Mutating a minibinder against an NlpC/P60 domain-containing protein

The target is an NlpC/P60 domain-containing protein from Desulfitobacterium sp.

Target sequence: MPEDNTISVVEASQTASTSLTPRPQTPTQTSVSRSTTGQKSIASTSNQKAAAIISTAKKYIGVNYVWGGTTPSGFDCSGYTQYVFAQNGISLPRISRDQFDKGQAVSFGNLKAGDLVFFSLDNDKVIDHVGIYIGNGEFINASTSKGVTIYPLGSYWKSHFVGAKRVL

Starting binder sequence: GSSSSLSESEKRIMKNSLYRAFNRLVRRMKRKFEELAKRTGNTEEVDEAFEAYMMKQFKVFTKMEDRIDRL

Structure prediction before any mutation:
Amino acid sequence: MPEDNTISVVEASQTASTSLTPRPQTPTQTSVSRSTTGQKSIASTSNQKAAAIISTAKKYIGVNYVWGGTTPSGFDCSGYTQYVFAQNGISLPRISRDQFDKGQAVSFGNLKAGDLVFFSLDNDKVIDHVGIYIGNGEFINASTSKGVTIYPLGSYWKSHFVGAKRVL
Amino acid sequence: GSSSSLSESEKRIMKNSLYRAFNRLVRRMKRKFEELAKRTGNTEEVDEAFEAYMMKQFKVFTKMEDRIDRL
Repeated sequence: MPEDNTISVVEASQTASTSLTPRPQTPTQTSVSRSTTGQKSIASTSNQKAAAIISTAKKYIGVNYVWGGTTPSGFDCSGYTQYVFAQNGISLPRISRDQFDKGQAVSFGNLKAGDLVFFSLDNDKVIDHVGIYIGNGEFINASTSKGVTIYPLGSYWKSHFVGAKRVL
Repeated sequence: GSSSSLSESEKRIMKNSLYRAFNRLVRRMKRKFEELAKRTGNTEEVDEAFEAYMMKQFKVFTKMEDRIDRL
């Protein structure tokens, strides 16, 4: 018998998992150690990083606002951005004004998903709020009124917008 | 410096009290703003006013935090 493909090998193992769920997924083709995401990460760039950031950010919708909060038990605005980016390998400072010193400046018209957006909500021009642009004129943030939630960048938020930074 | 006033652990206790006070204020004012939204029917406008109010209060509280750090 040709070393049967380790038939026994996996009598139970691999096949069961992979075939049970019919999902539309890009199959892995590379032979060696496959590869899939690993190989794409070299060719994929800030778009893939932005998608990961946004996916992480949305996991925490509904988490309450807690000043001093930096974990899923409660976030403040800059603790939320710090946590989301840290989960994706990007370190941000604790305070929103210091986060504004990181990365490359981005104009409102050039916002891309994953950009940090900064506001002065009491109109004193000092940054006091930060969120993550998620595309389509929307951003996600830890707000005092709703916890982690998505808001449109409508007239209210545009009027308080101070600037944006790209750290990806 | 003089240790007659505050140690680092006492500063930490004071800051934790400050954080709790702010977070209680958030909860209390949320109730008041929810009541206002109910009376006026303007949920979006009330949410925006609540955010603006709390950010102003936050700045007052962060000034208190800074003073504790300087002790």

All binding outcomes here are computed from predicted structures, and nothing is measured.

The first variant changes L to K at position 18, in the binder's first helix. Our calculations indicate that it is roughly neutral toward complex formation. Leucine rests against the target's W67, whereas lysine only grazes it, so this hydrophobic contact seems to contribute little. The starting design remains the current lead.

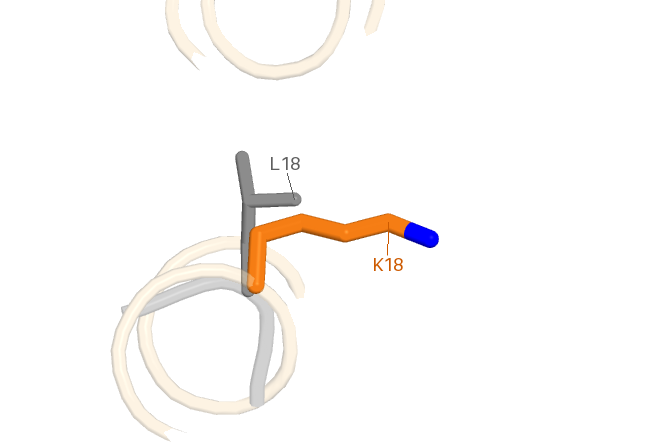
L to K at position 18, with the old side chain in gray overlaid on the new in orange; target residues, otherwise blue, are too distant to appear. In every panel, a dashed line is a polar contact in that particular model; only those that persist from model to model count as bonds in the text.

Next comes F to W at position 58, in the second helix. The predicted outcome is a large gain of affinity. Phenylalanine contacts the target's W67, while tryptophan also reaches its D128, probably because the larger ring covers more of that surface. Elsewhere, binder K30 gains a hydrogen bond to the backbone of target S145. This variant becomes the current lead.

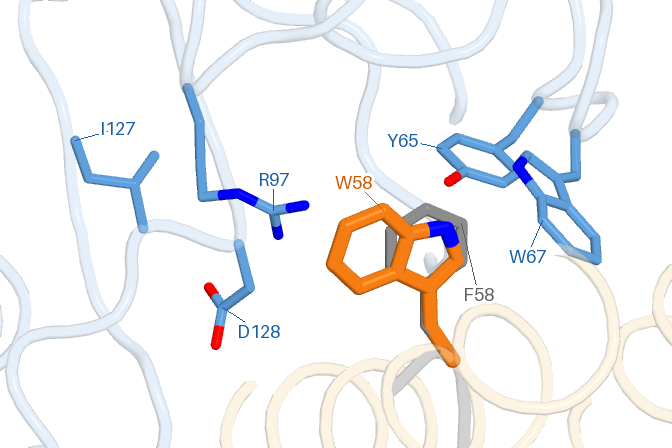
F to W at position 58, overlaid in the new pose near target Y65, W67, R97, I127 and D128.

Given L to Q at position 18, R to Y at position 39 and K to H at position 59, the variant is expected to fall far short of the current lead. Binder K59 forms salt bridges with the target's D122, D124 and D128. Histidine, shorter and mostly uncharged, offers hydrogen bonds to D122 and D128 instead, and the binder shifts. Losing that charge is a plausible cause, though it is not isolated. Binder Q18 only brushes target W67, and position 39 has no lasting contact.

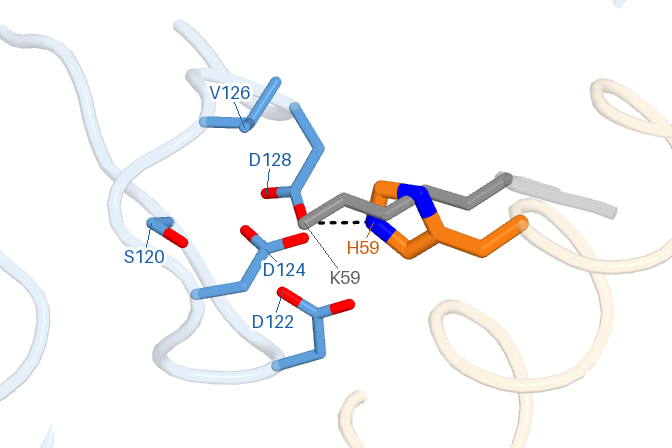
K to H at position 59, beside target D122, D124, V126 and D128.

Combining D to E at position 47, E to M at position 51 and D to E at position 66 makes the binder stickier toward the target in the model. The longer E47 keeps the salt bridge to target K146 and adds hydrogen bonds to target S145 and Y151. Binder M51 gives up hydrogen bonds to target S143 and S145 but meets the target's Y156 and W157, whose rings suit a flexible nonpolar side chain. Binder E66 just reaches target R97, and the pose adjusts. The credit cannot be divided, and all three mutations pass into the current lead.

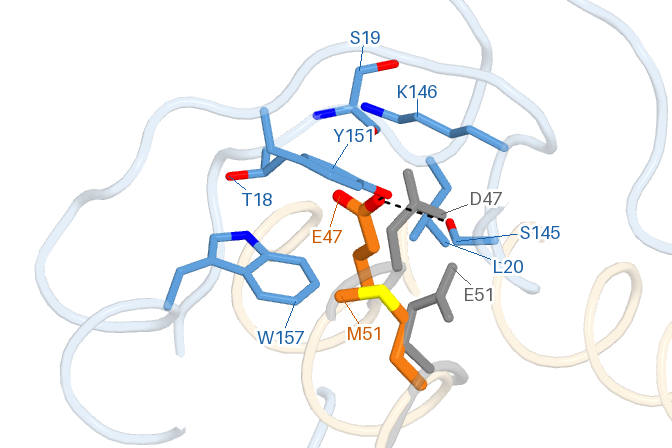
E to M at position 51 and D to E at position 47, with target S145, K146, Y151 and W157.

Evaluating E to R at position 44 with E to D at position 48 suggests much poorer binding. In the current lead, E48 lies against target Y156, while E44 has no consistent partner. The shorter aspartate might lose that contact, but the variant cannot be placed reliably on the target, so the cause is uncertain.

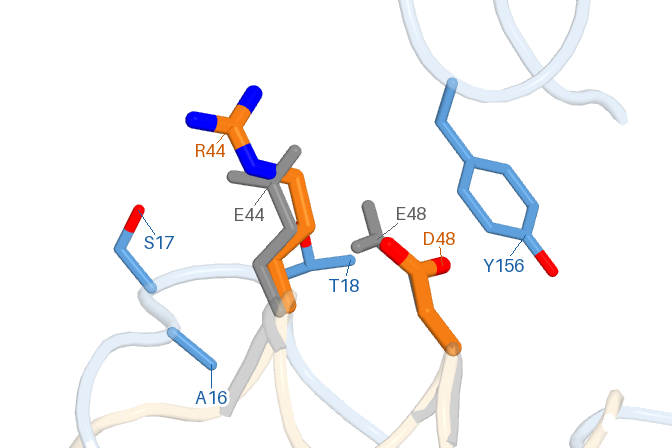
E to R at position 44 and E to D at position 48, laid onto the earlier pose near target A16, S17, T18 and Y156.

For A to E at position 37 with K to N at position 56, our calculations indicate less favorable complex formation. Position 37 makes no stable contact either way. Binder K56 touches target D122, whereas asparagine does not, and the binder moves. Removing a positive charge beside an acidic loop may explain the loss.

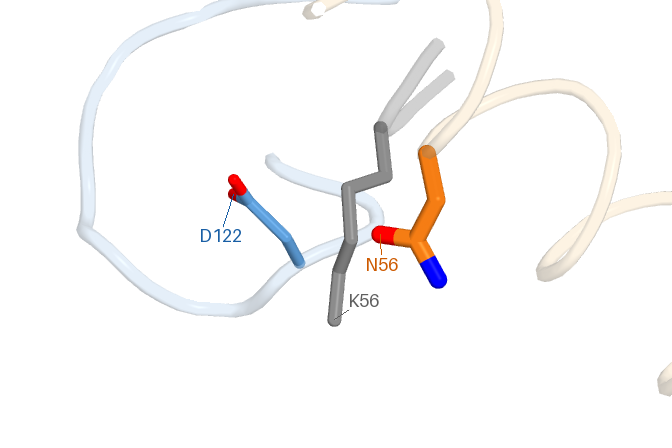
K to N at position 56, near target D122.

The next variant carries only Y in place of K at position 59. The prediction is a large loss of affinity, with no dependable binding pose. Tyrosine cannot replace lysine's salt bridges to target D122, D124 and D128, and its ring may fit poorly where lysine hydrogen-bonds to the backbone of target V126. This single mutation marks K59 as a likely anchor.

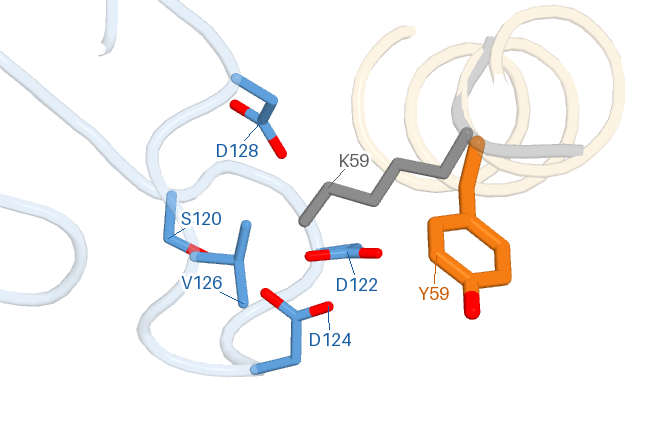
K to Y at position 59, laid onto the earlier pose among target D122, D124, V126 and D128.

Given W to Y at position 58, the variant is expected to bind less well than the current lead. Tyrosine keeps the contact with target W67 but loses target D128, and the pose changes. Like phenylalanine, it seems too small to span both.

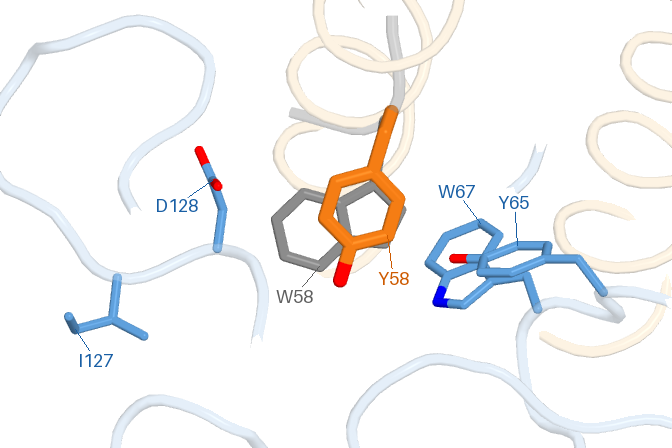
W to Y at position 58, with target Y65, W67, I127 and D128.

Together, E to D at position 45, M to L at position 51 and K to R at position 59 leave the modelled binder far less sticky. Arginine preserves the salt bridges but no longer packs against target D122 or V126. Leucine retains target W157 while losing S145 and Y156, and position 45 stays unengaged. The binder shifts, bringing its V26 and K30 against target T144 and S145. Shape may matter as well as charge, though no single mutation can be blamed.

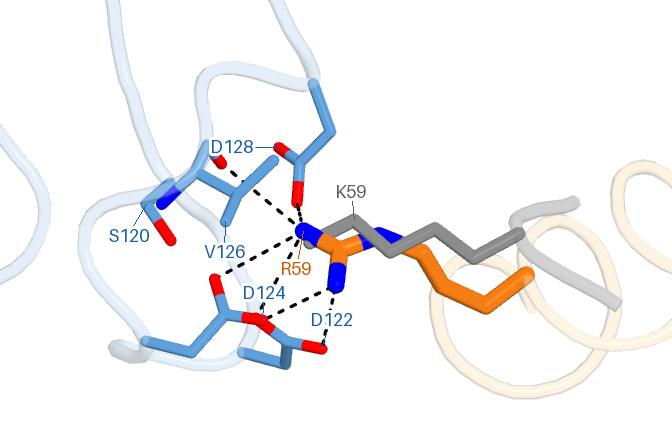
K to R at position 59, with target S120, D122, D124, V126 and D128.

Modelling E to V at position 34, E to L at position 45 and E to I at position 48 suggests much weaker binding. Of these glutamates, only E48 has a steady partner, target Y156. Each mutation puts a hydrophobic group in place of a charge, but without a trustworthy pose the contacts cannot explain the result.

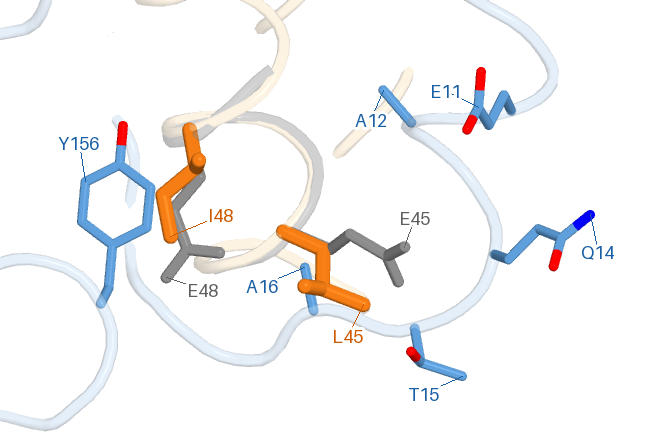
E to I at position 48 and E to L at position 45, laid onto the earlier pose near target Q14, T15, A16 and Y156.

With F to W at position 22 and T to R at position 43, our calculations strongly disfavor complex formation. Binder F22 sits against target W67, while T43 has no regular contact. A larger ring could crowd this site, but that is tentative because two residues change and the variant's placement is unresolved.

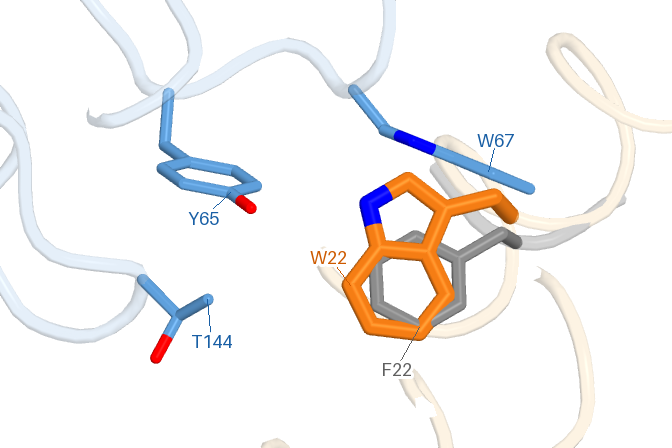
F to W at position 22, laid onto the earlier pose beside target Y65, W67 and T144.

Another variant combines E to A at position 45, E to F at position 48 and M to H at position 54. The predicted outcome is a large drop in affinity. Binder A45 remains unengaged, F48 still meets target Y156, and H54 keeps target T144 while adding Y65. In the altered pose, binder K30 also rests on target S145. These contacts do not account for the loss, a reminder that added contacts need not help.

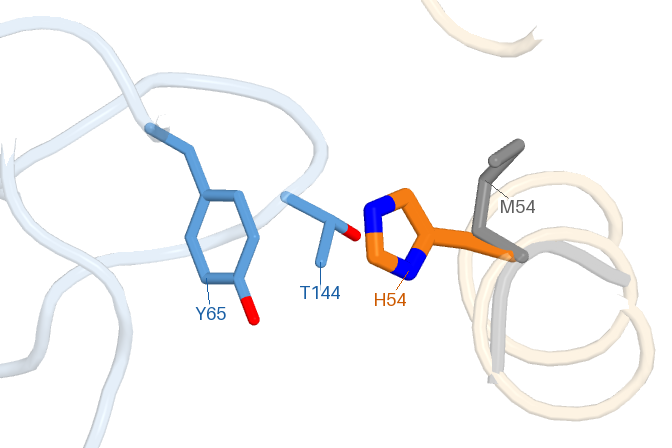
M to H at position 54, overlaid in the new pose with target Y65 and T144.

Given N to S at position 23, N to H at position 42 and A to L at position 52, binding is expected to fall well below that of the current lead. Binder N23 touches target V66 and W67 and hydrogen-bonds to the latter's backbone, which serine may be too short to do. Binder A52 skims target L121 and D122, and the binder's loop residue N42 has no stable partner. No reliable pose emerges to separate these effects.

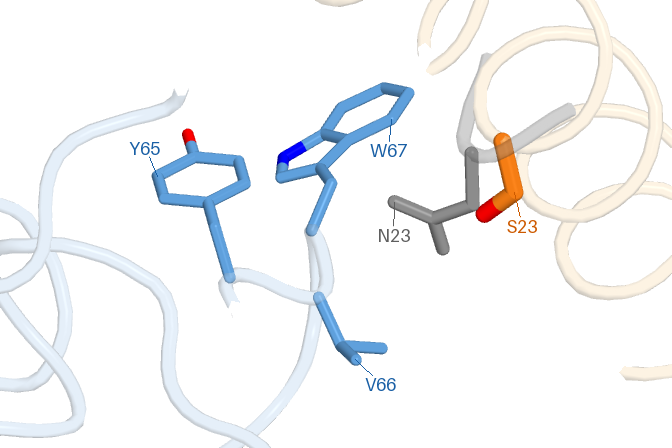
N to S at position 23, laid onto the earlier pose near target Y65, V66 and W67.

Changing T to Y at position 43 leaves the binder about as sticky as before in the prediction. Neither residue holds a contact with the target. The pose moves and binder E65 loses touch with target W67, apparently at little cost. The current lead is unchanged.

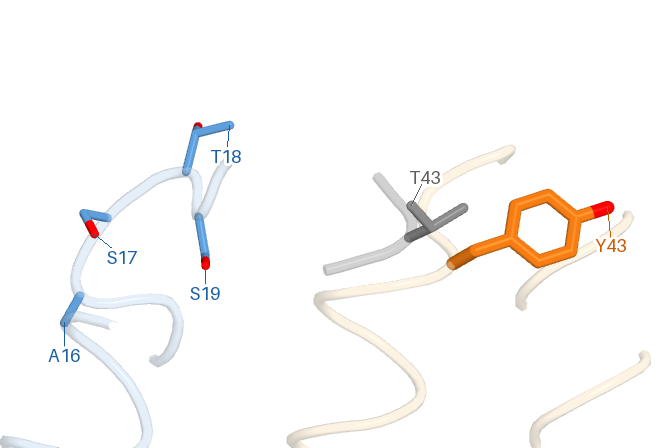
T to Y at position 43, near target A16, S17, T18 and S19.

Evaluating E to R at position 48 with M to A at position 55 suggests better predicted binding. The pose shifts, yet R48 still lies on target Y156, and A55 on target L121 and D128. Arginine may pair well with the aromatic ring, or alanine may let the helix settle more comfortably, but the unchanged partners do not decide the matter. Both mutations join the current lead.

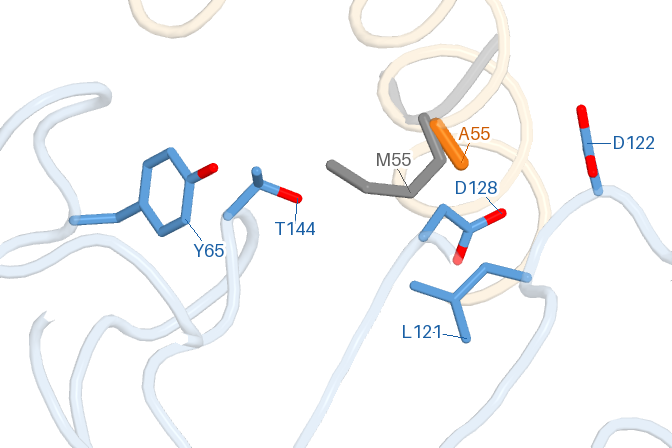
M to A at position 55, with target Y65, L121, D122, D128 and T144.

For N to Q at position 23 with K to I at position 56, our calculations indicate that complex formation is disfavored. Glutamine hydrogen-bonds to the backbone of target Y65 and W67 but stops packing against W67. Isoleucine still touches target D122, without a complementary charge, and binder K59 loses its packing there. Either mutation could be responsible.

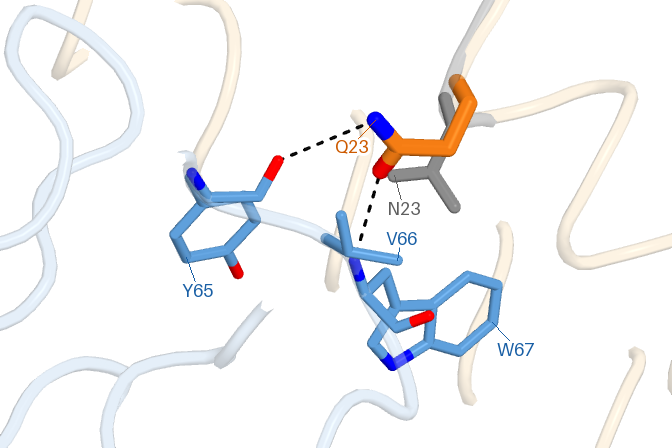
N to Q at position 23, overlaid in the new pose with target Y65, V66 and W67.

A further variant has A to Y at position 55, K to R at position 56 and W to Y at position 58. It is predicted to lose a great deal of affinity. Binder Y55 keeps target L121 and D128, but R56 loses target D122 and Y58 loses target D128. As the binder moves, its E47 and T62 gain packing on target K146 and W67, while its M51 and K59 part from target S145 and V126. A disturbed fit along the acidic loop is a reasonable inference.

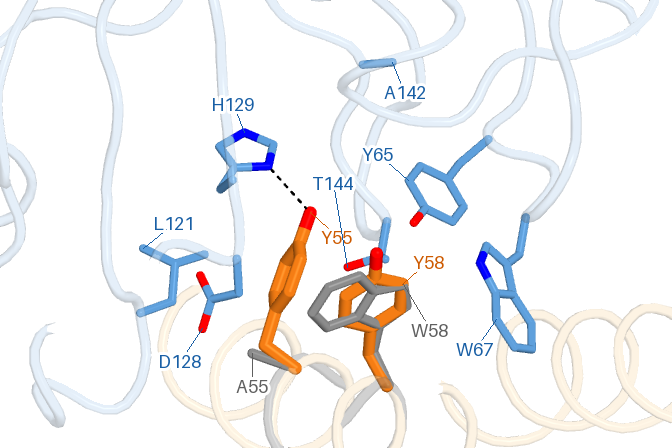
A to Y at position 55 and W to Y at position 58, overlaid in the new pose with target Y65, W67, L121 and D128.

The best design overall therefore carries E47, R48, M51, A55, W58 and E66. It is predicted to bind far better than the starting design, with a confidently modelled interface in which E66 forms a salt bridge to target R97.

Final binder sequence: GSSSSLSESEKRIMKNSLYRAFNRLVRRMKRKFEELAKRTGNTEEVERAFMAYMAKQWKVFTKMEERIDRL

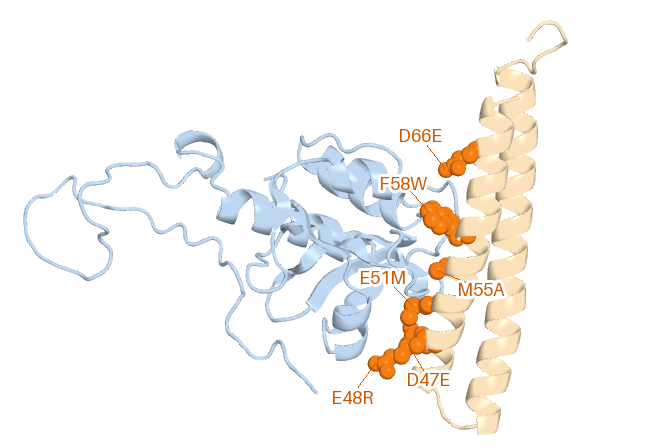
The final complex, with the target in pale blue, the binder in pale orange and the mutated side chains as orange spheres.

The predictions favor a binder that surrounds target W67 with aromatic side chains at positions 19, 22, 58 and 61, and bonds to its backbone through N23. Single mutations give the firmest support to tryptophan at position 58, spanning target W67 and D128, and lysine at position 59, facing target D122, D124 and D128. Grouped mutations support glutamates at positions 47 and 66 for target K146 and R97, methionine at 51 for target W157, and arginine at 48 together with alanine at 55. The predictions argue against smaller rings at position 58 and against replacing K59, and more tentatively against altering binder F22, N23, M54 or K56. Positions 18 and 43 each tolerate a substitution, without predicted gain.